# Side-chain replacements in a minibinder against a single-stranded DNA-binding protein

The target is the single-stranded DNA-binding protein from Crocinitomicaceae.

Target sequence: MRIQQMNHVNLIGQMSSEPTFVEAGGKKIARFSLSTKETYLDEEGNTKDTKNWHSITAWGRWVPILEQLGTKGQALAIEGRLKSRFYNTNGKRQSFTEIEINDLVIL

Starting minibinder: GSSGLSELQKKLLKLVIELYEAGKFPKDEADEAFNKFVKENLGDDDSEEAKIFRILLLANYIDYVEAAKTDPEFREWAKNQ

Modelled complex:
């Protein structure tokens, strides 16, 4: 019996920067940071907040949507996957990790 | 959490925070710092693969610089990566 593998990310948060638009590998892409806020109880029962920032890459049909509607502070829901890019130089392997979106909802 | 960042991105965050704390966010100084960072970590390769990788890293750097300028919570988070 084989376990089905999965690479799936769901985030709801706010754009923490204006999106950047570039061409790479013959594709037009949008890149931005998305912040997410998580609330938890510590061991003493006190409410604590923590924030994380995520590097988001968007392709194709999302690019014109982000050009028109994307701005710092915009609330978004995304569905996507973790993706690492690799580059070898002088015997070193460098990597760059991002979340590539499959779906995007402007909130 | 921080497991969503590569070691190169963690180094990039460190650079951005150092520039902020040194008051070196004017564009010319930030550009020179990024170019040095690229040379130190990626070398002088002019291949198309290297150019694509640098463009993506530059976009991430721009995002981090903008966040560091305006968001104390981002700065604190970045220091802890």
């Amino acid at each position: 019996m084989r376990i089905q593998q999965m690479n799936h990310v769901n985030l709801i948060g706010q754009m923490s920067s204006e999106p950047t638009f570039v061409e790479a590998g013959g594709k037009k892409i949008a890149r931005f940071s998305l912040s997410t806020k998580e609330t938890y109880l510590d061991e003493e029962g006190n409410t604590k907040d923590t924030k994380n920032w995520h590097s988001i890459t968007a392709w194709g049909r999302w690019v014109p949507i982000l050009e028109q509607l994307g701005t710092k502070g915009q609330a978004l829901a995304i569905e996507g996957r973790l993706k690492s890019r690799f580059y070898n130089t002088n015997g070193k392997r460098q990597s760059f990790t991002e979340i590539e979106i499959n779906d995007l909802v402007i909130l | 959490g921080s497991s969503g960042l590569s070691e190169l991105q963690k180094k990039l965050l460190k650079l951005v925070i150092e520039l902020y704390e040194a008051g070196k966010f004017p564009k010319d100084e930030a550009d020179e710092a990024f170019n040095k960072f690229v040379k130190e970590n990626l070398g002088d390769d002019d291949s198309e693969e290297a150019k694509i990788f640098r463009i993506l890293l530059l976009a991430n750097y721009i995002d981090y610089v903008e966040a560091a300028k305006t968001d104390p919570e981002f700065r604190e988070w970045a220091k802890n990566q």

Every structure and every effect on binding reported here comes from computation, not experiment.

1. When introduced into the starting binder, A50N, L57F and F74L are predicted to impair binding greatly. The original side chains rest against the target's Tyr87, Phe96 and Trp53, respectively. Disturbing three aromatic contacts at once may be too much, but the candidate cannot be placed reliably, and the starting sequence remains the working design.

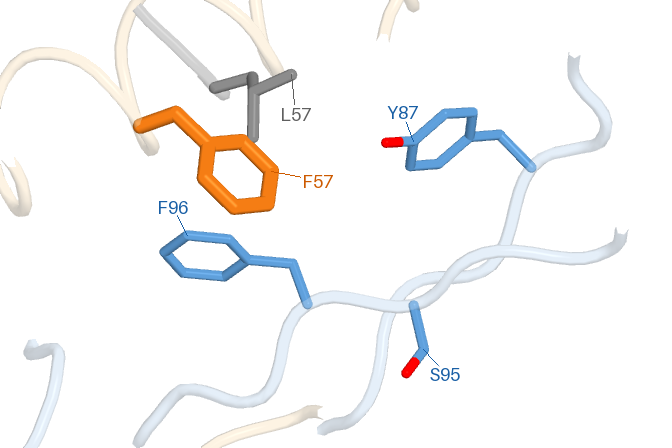
L57F near target Tyr87, Ser95 and Phe96, with the old side chain gray, the new one orange and target residues blue. The close-ups each come from a single predicted structure, whose polar contacts are dashed; the description keeps to bonds found in a majority of the models.

2. Following A59S and Y64D, the binder is predicted to bind much more strongly. In helix 3, Ala59 packs against target Thr20 and Arg31, whereas serine's hydroxyl hydrogen-bonds to Arg31. Tyr64 only grazes the target, and aspartate makes no lasting contact. Binder Asn60 also gains a hydrogen bond to target Ser55. These polar bonds may explain the gain, though neither replacement is isolated. Both enter the working design.

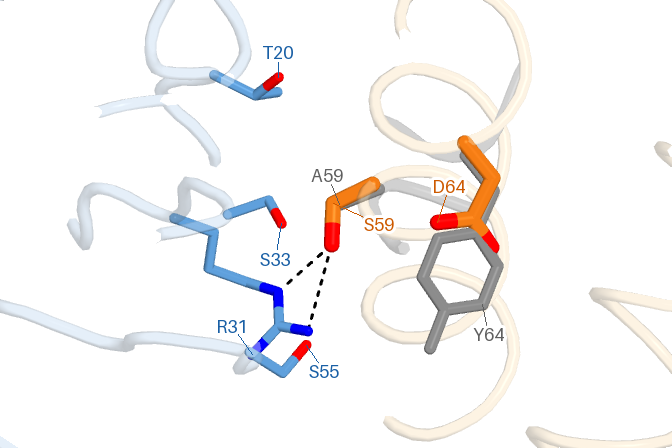
A59S and Y64D with target Thr20, Arg31, Ser33 and Ser55.

3. The predicted result of L42I with E73F is a large loss. Binder Leu42, in helix 2, packs against target Tyr87 and Gln94, while Glu73, in helix 4, forms a salt bridge with target Lys51 that phenylalanine cannot make. No dependable complex emerges, and both replacements are dropped.

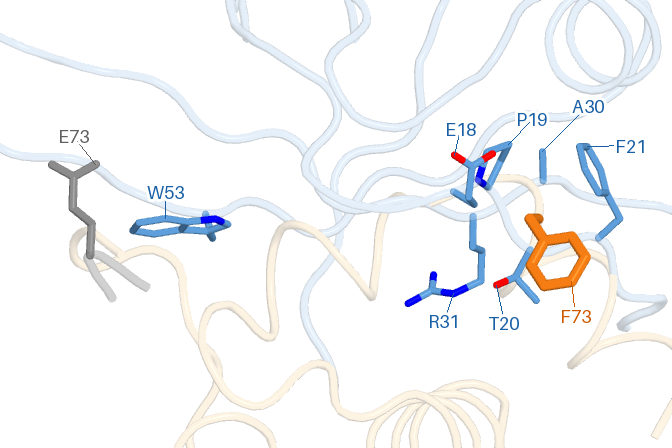
E73F, overlaid on the earlier pose, with target residues including Thr20, Arg31 and Trp53.

4. Introducing S6T, D63I and A67I improves predicted binding. Thr6 keeps serine's hydrogen bond to the target's Ser95 backbone and adds packing on Phe96. Asp63 hydrogen-bonds to target Ser17 and Ser33, whereas isoleucine lies against Thr20, Arg31 and Phe32. Ile67 reaches target Ser16 and Ser17, where alanine has no stable contact. The added nonpolar surface plausibly outweighs the lost polar bonds, including a salt bridge from binder Glu66 to target Lys72. All three are carried forward.

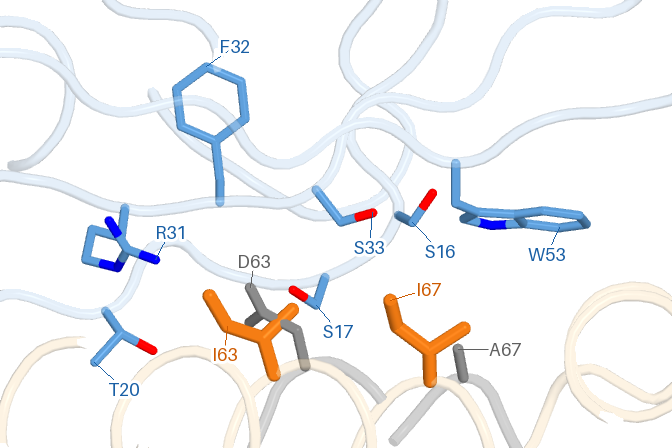
D63I and A67I with target Ser16, Ser17, Thr20, Arg31 and Phe32.

5. With E49R and E73R, the binder is expected to bind far more weakly. Binder Glu49 leans on target Tyr87, and Glu73 pairs with target Lys51. Arginine at 73 would turn that attraction into repulsion, although the model is too uncertain to show this. The working design is unchanged.

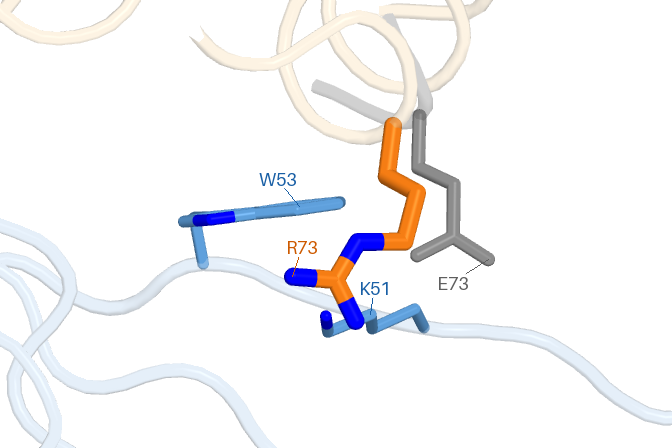
E73R, overlaid on the earlier pose, with target Lys51 and Trp53.

6. For F53Y with N60Y, the computed outcome is a loss. Binder Phe53 packs across two target segments, Arg85 to Tyr87 and Gln94 to Phe96. Tyrosine hydrogen-bonds to the backbone of the first but leaves the second. Tyr60 trades asparagine's bonds to target Arg31 and Ser55 for packing and a bond to Glu98. The new bonds apparently do not repay what is lost, and neither replacement is kept.

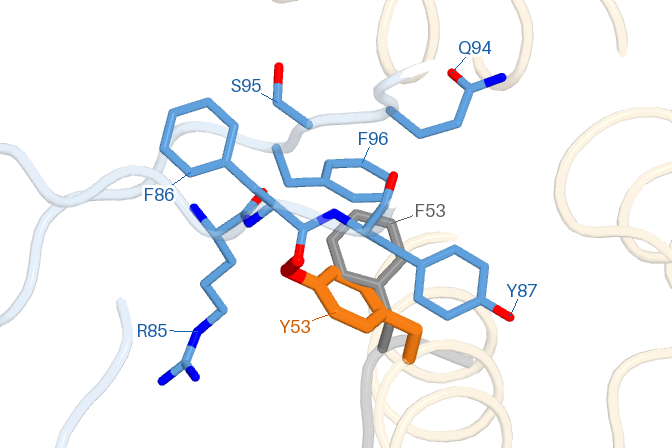
F53Y with target Arg85 to Tyr87 and Gln94 to Phe96.

7. When introduced together, L56F and F74W have essentially no effect on predicted binding. Binder Leu56 touches target Arg31 and Arg85, and phenylalanine extends this to Ala24, Ile29, Phe96 and Glu98. Trp74 packs on target Trp53 as Phe74 does. Binder Ile52, Leu57 and Asn60 each lose a contact, perhaps cancelling the benefit of the larger ring at 56. The working design stands.

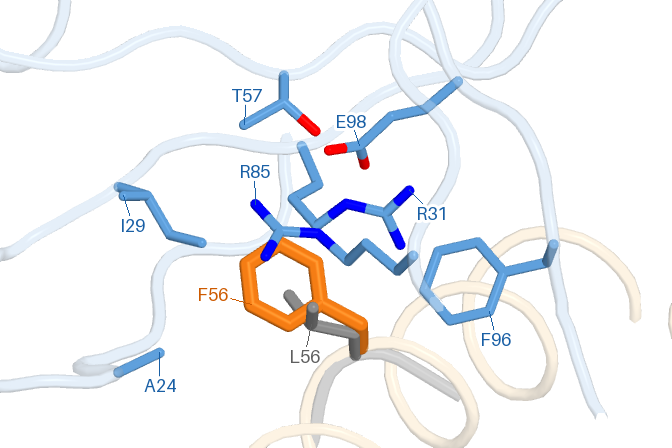
L56F with target Ala24, Ile29, Arg31, Arg85, Phe96 and Glu98.

8. Following Q9Y, N41T and I63E, modelled binding is much weaker. Tyr9, in helix 1, stays on target Phe96 but lacks glutamine's hydrogen bond to the Thr97 backbone. The backbone bond at binder position 41 shifts from target Gln94 to Thr89, and neighbouring Leu42 loses its hold on both. Glu63 bonds to the target's Phe32 backbone but gives up isoleucine's packing on Thr20 and Arg31. Any of these could contribute, and the candidate is discarded.

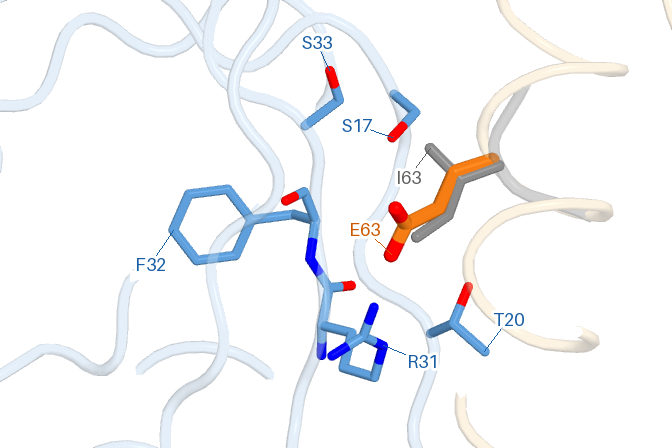
I63E with target Ser17, Thr20, Arg31, Phe32 and Ser33.

9. The prediction for L42I with F74M is a large loss. Ile42 retains target Tyr87 but loses leucine's packing on Gln94 and backbone bond to Thr89, possibly because branching next to the backbone fits poorly here. Met74 still meets target Trp53, though without an aromatic ring. Neither is adopted.

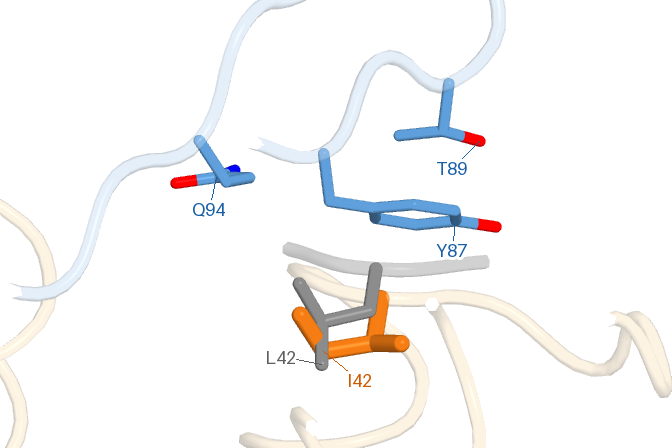
L42I with target Tyr87, Thr89 and Gln94.

10. Introducing I52E, I63R and I67L impairs predicted binding. Binder Ile52 packs against target Gly25, which glutamate hardly reaches. Arg63 hydrogen-bonds to target Ser55 but abandons Thr20 and Arg31, and binder Asn60 loses its own bond to Arg31. Leu67 keeps target Ser16 and exchanges Ser17 for Trp53. Charged side chains seem poor substitutes for isoleucine at 52 and 63, and the working design is retained.

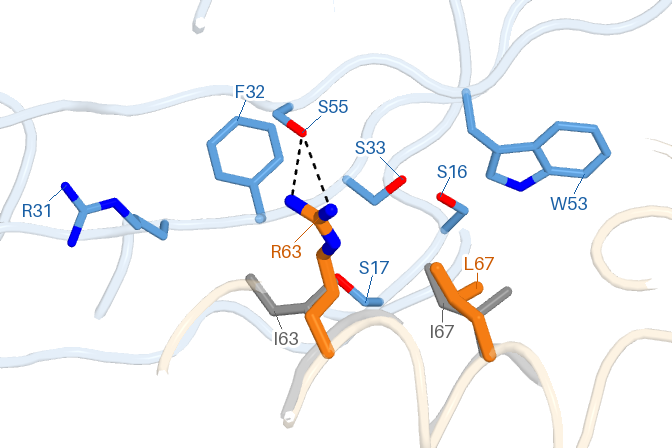
I63R and I67L with target Ser16, Ser17, Arg31, Trp53 and Ser55.

11. After I62A, D71Q and E73M, the binder is predicted to bind far more weakly. Binder Ile62 and Asp71 only brush target Thr20 and Trp53, respectively, so removing the charge that pairs Glu73 with target Lys51 is the more obvious suspect. The placement is too doubtful to confirm this, and the candidate is set aside.

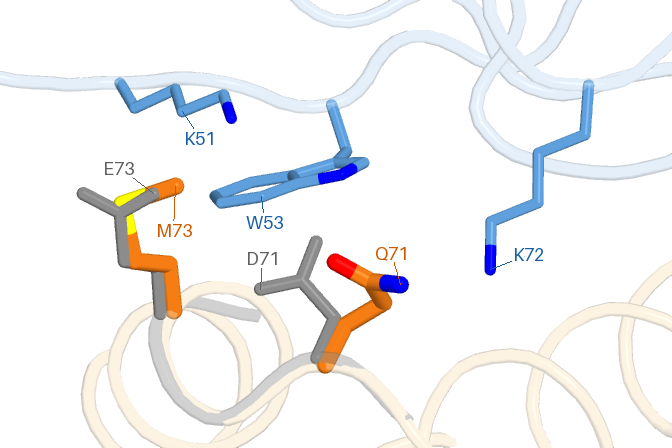
E73M and D71Q, overlaid on the earlier pose, with target Lys51, Trp53 and Lys72.

12. For E49I with E73W, the computed result is a large loss, with no trustworthy complex. The original glutamates contact target Tyr87 and Lys51, respectively, and neither new side chain is charged. Every candidate that replaces binder Glu73 loses a clear binding position, which suggests that the salt bridge matters, although other replacements always accompany it. Both glutamates stay.

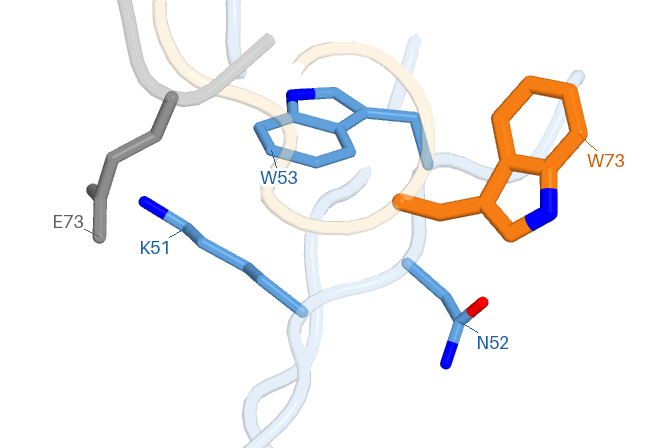
E73W, overlaid on the earlier pose, with target Lys51, Asn52 and Trp53.

13. When introduced together, L8V, D45L and F74L severely impair predicted binding. Valine has less reach than binder Leu8, which touches target Gln94. Leucine can reproduce neither the hydrogen bond from loop residue Asp45 to target Tyr87 nor the ring of Phe74 against target Trp53. Without a reliable structure these explanations remain tentative, and none of the three is kept.

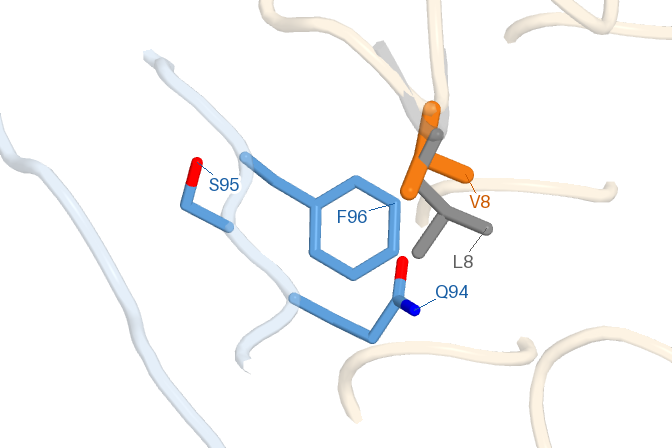
L8V with target Gln94, Ser95 and Phe96.

14. Following P26S, S59A and N60E, the binder is expected to bind about as strongly as before. Binder position 26 has no lasting target contact either way. Ala59 gives up serine's hydrogen bond to target Arg31 and packs on Thr20 and Arg31, while Glu60 forms a salt bridge with Arg31 and keeps the bond to Ser55. Serine is thus dispensable in this setting, perhaps because glutamate compensates. The working design is unchanged.

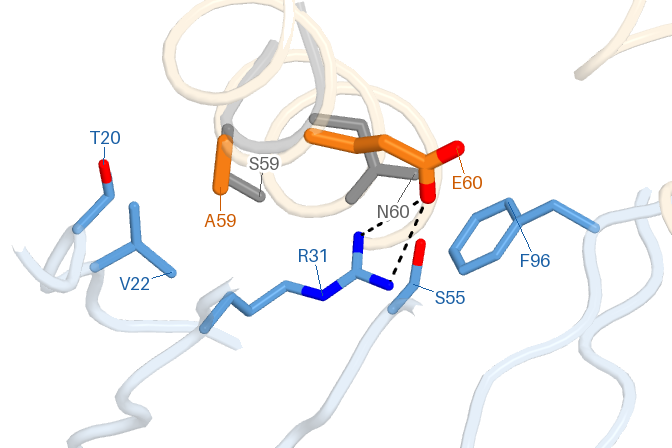
N60E and S59A with target Thr20, Val22, Arg31, Ser55 and Phe96.

15. The prediction for N41Q with N60E is essentially no change. Gln41 preserves the backbone bond to target Gln94 and adds a second hydrogen bond to it. Glu60 turns asparagine's bond with target Arg31 into a salt bridge, while binder Leu56 loses its packing there. Exposed polar contacts compete with water, which may explain why they add little. Neither replacement is carried forward.

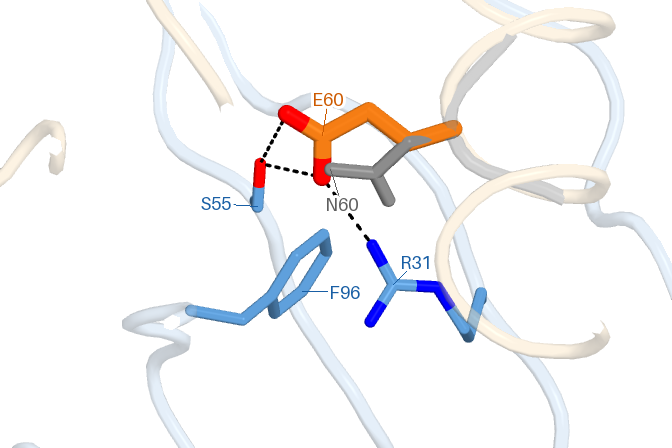
N60E with target Arg31, Ser55 and Phe96.

16. Introducing L8I, I63V and W77Y impairs predicted binding. Ile8 scarcely touches target Gln94, on which leucine packs. The shorter Val63 meets only target Ser33 in place of Thr20, Arg31 and Phe32. Tyr77 keeps target Trp53 but loses tryptophan's hydrogen bond and packing with Asn52. Thinner contact at all three sites probably explains the decline, and the candidate is dropped.

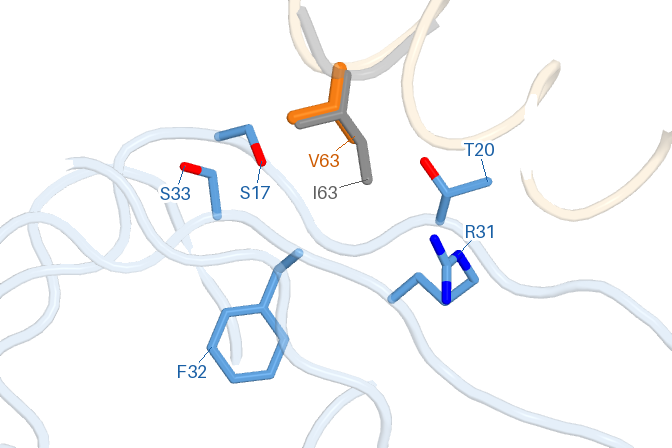
I63V with target Ser17, Thr20, Arg31, Phe32 and Ser33.

The best design overall is candidate 4, which carries S6T, A59S, D63I, Y64D and A67I. It has a confidently modelled interface and is predicted to bind far better than the starting binder.

Final sequence: GSSGLTELQKKLLKLVIELYEAGKFPKDEADEAFNKFVKENLGDDDSEEAKIFRILLLSNYIIDVEIAKTDPEFREWAKNQ

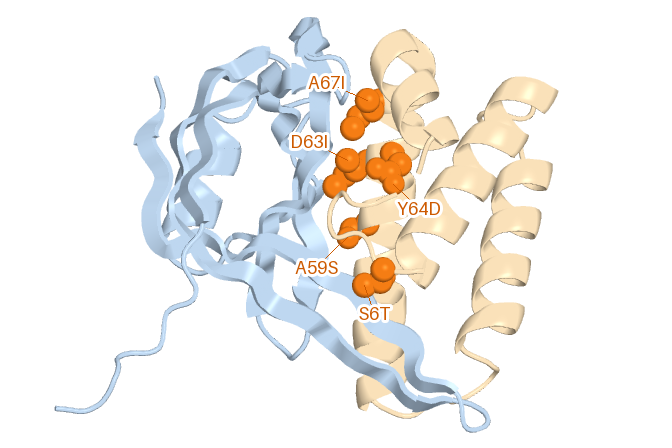
The final complex, with the target pale blue, the binder pale orange and side chains that differ from the start as orange spheres.

Because the replacements come in groups, preferences at single positions are inferences. On the target strands bearing Tyr87, Gln94 and Phe96, the predictions favor phenylalanine at binder position 53, leucines at 8, 42 and 57, and hydrogen-bonding side chains at 6, 9 and 45. Around target Arg31 and Ser55, they favor a polar partner, with asparagine or glutamate at binder position 60 faring similarly and serine at 59 not always needed. Isoleucines at binder positions 63 and 67 suit the adjoining target surface of Ser16, Ser17, Thr20 and Phe32. At target Lys51 and Trp53, the preferred arrangement is glutamate at binder position 73, an aromatic ring at 74 and tryptophan at 77.

The predictions argue against removing or reversing the charge at binder position 73, placing a charged or shorter side chain at 63, using isoleucine or valine in place of the leucines at 8 and 42, and giving up the ring at 74. Extra bulk or bonds bring no predicted advantage when they displace existing contacts.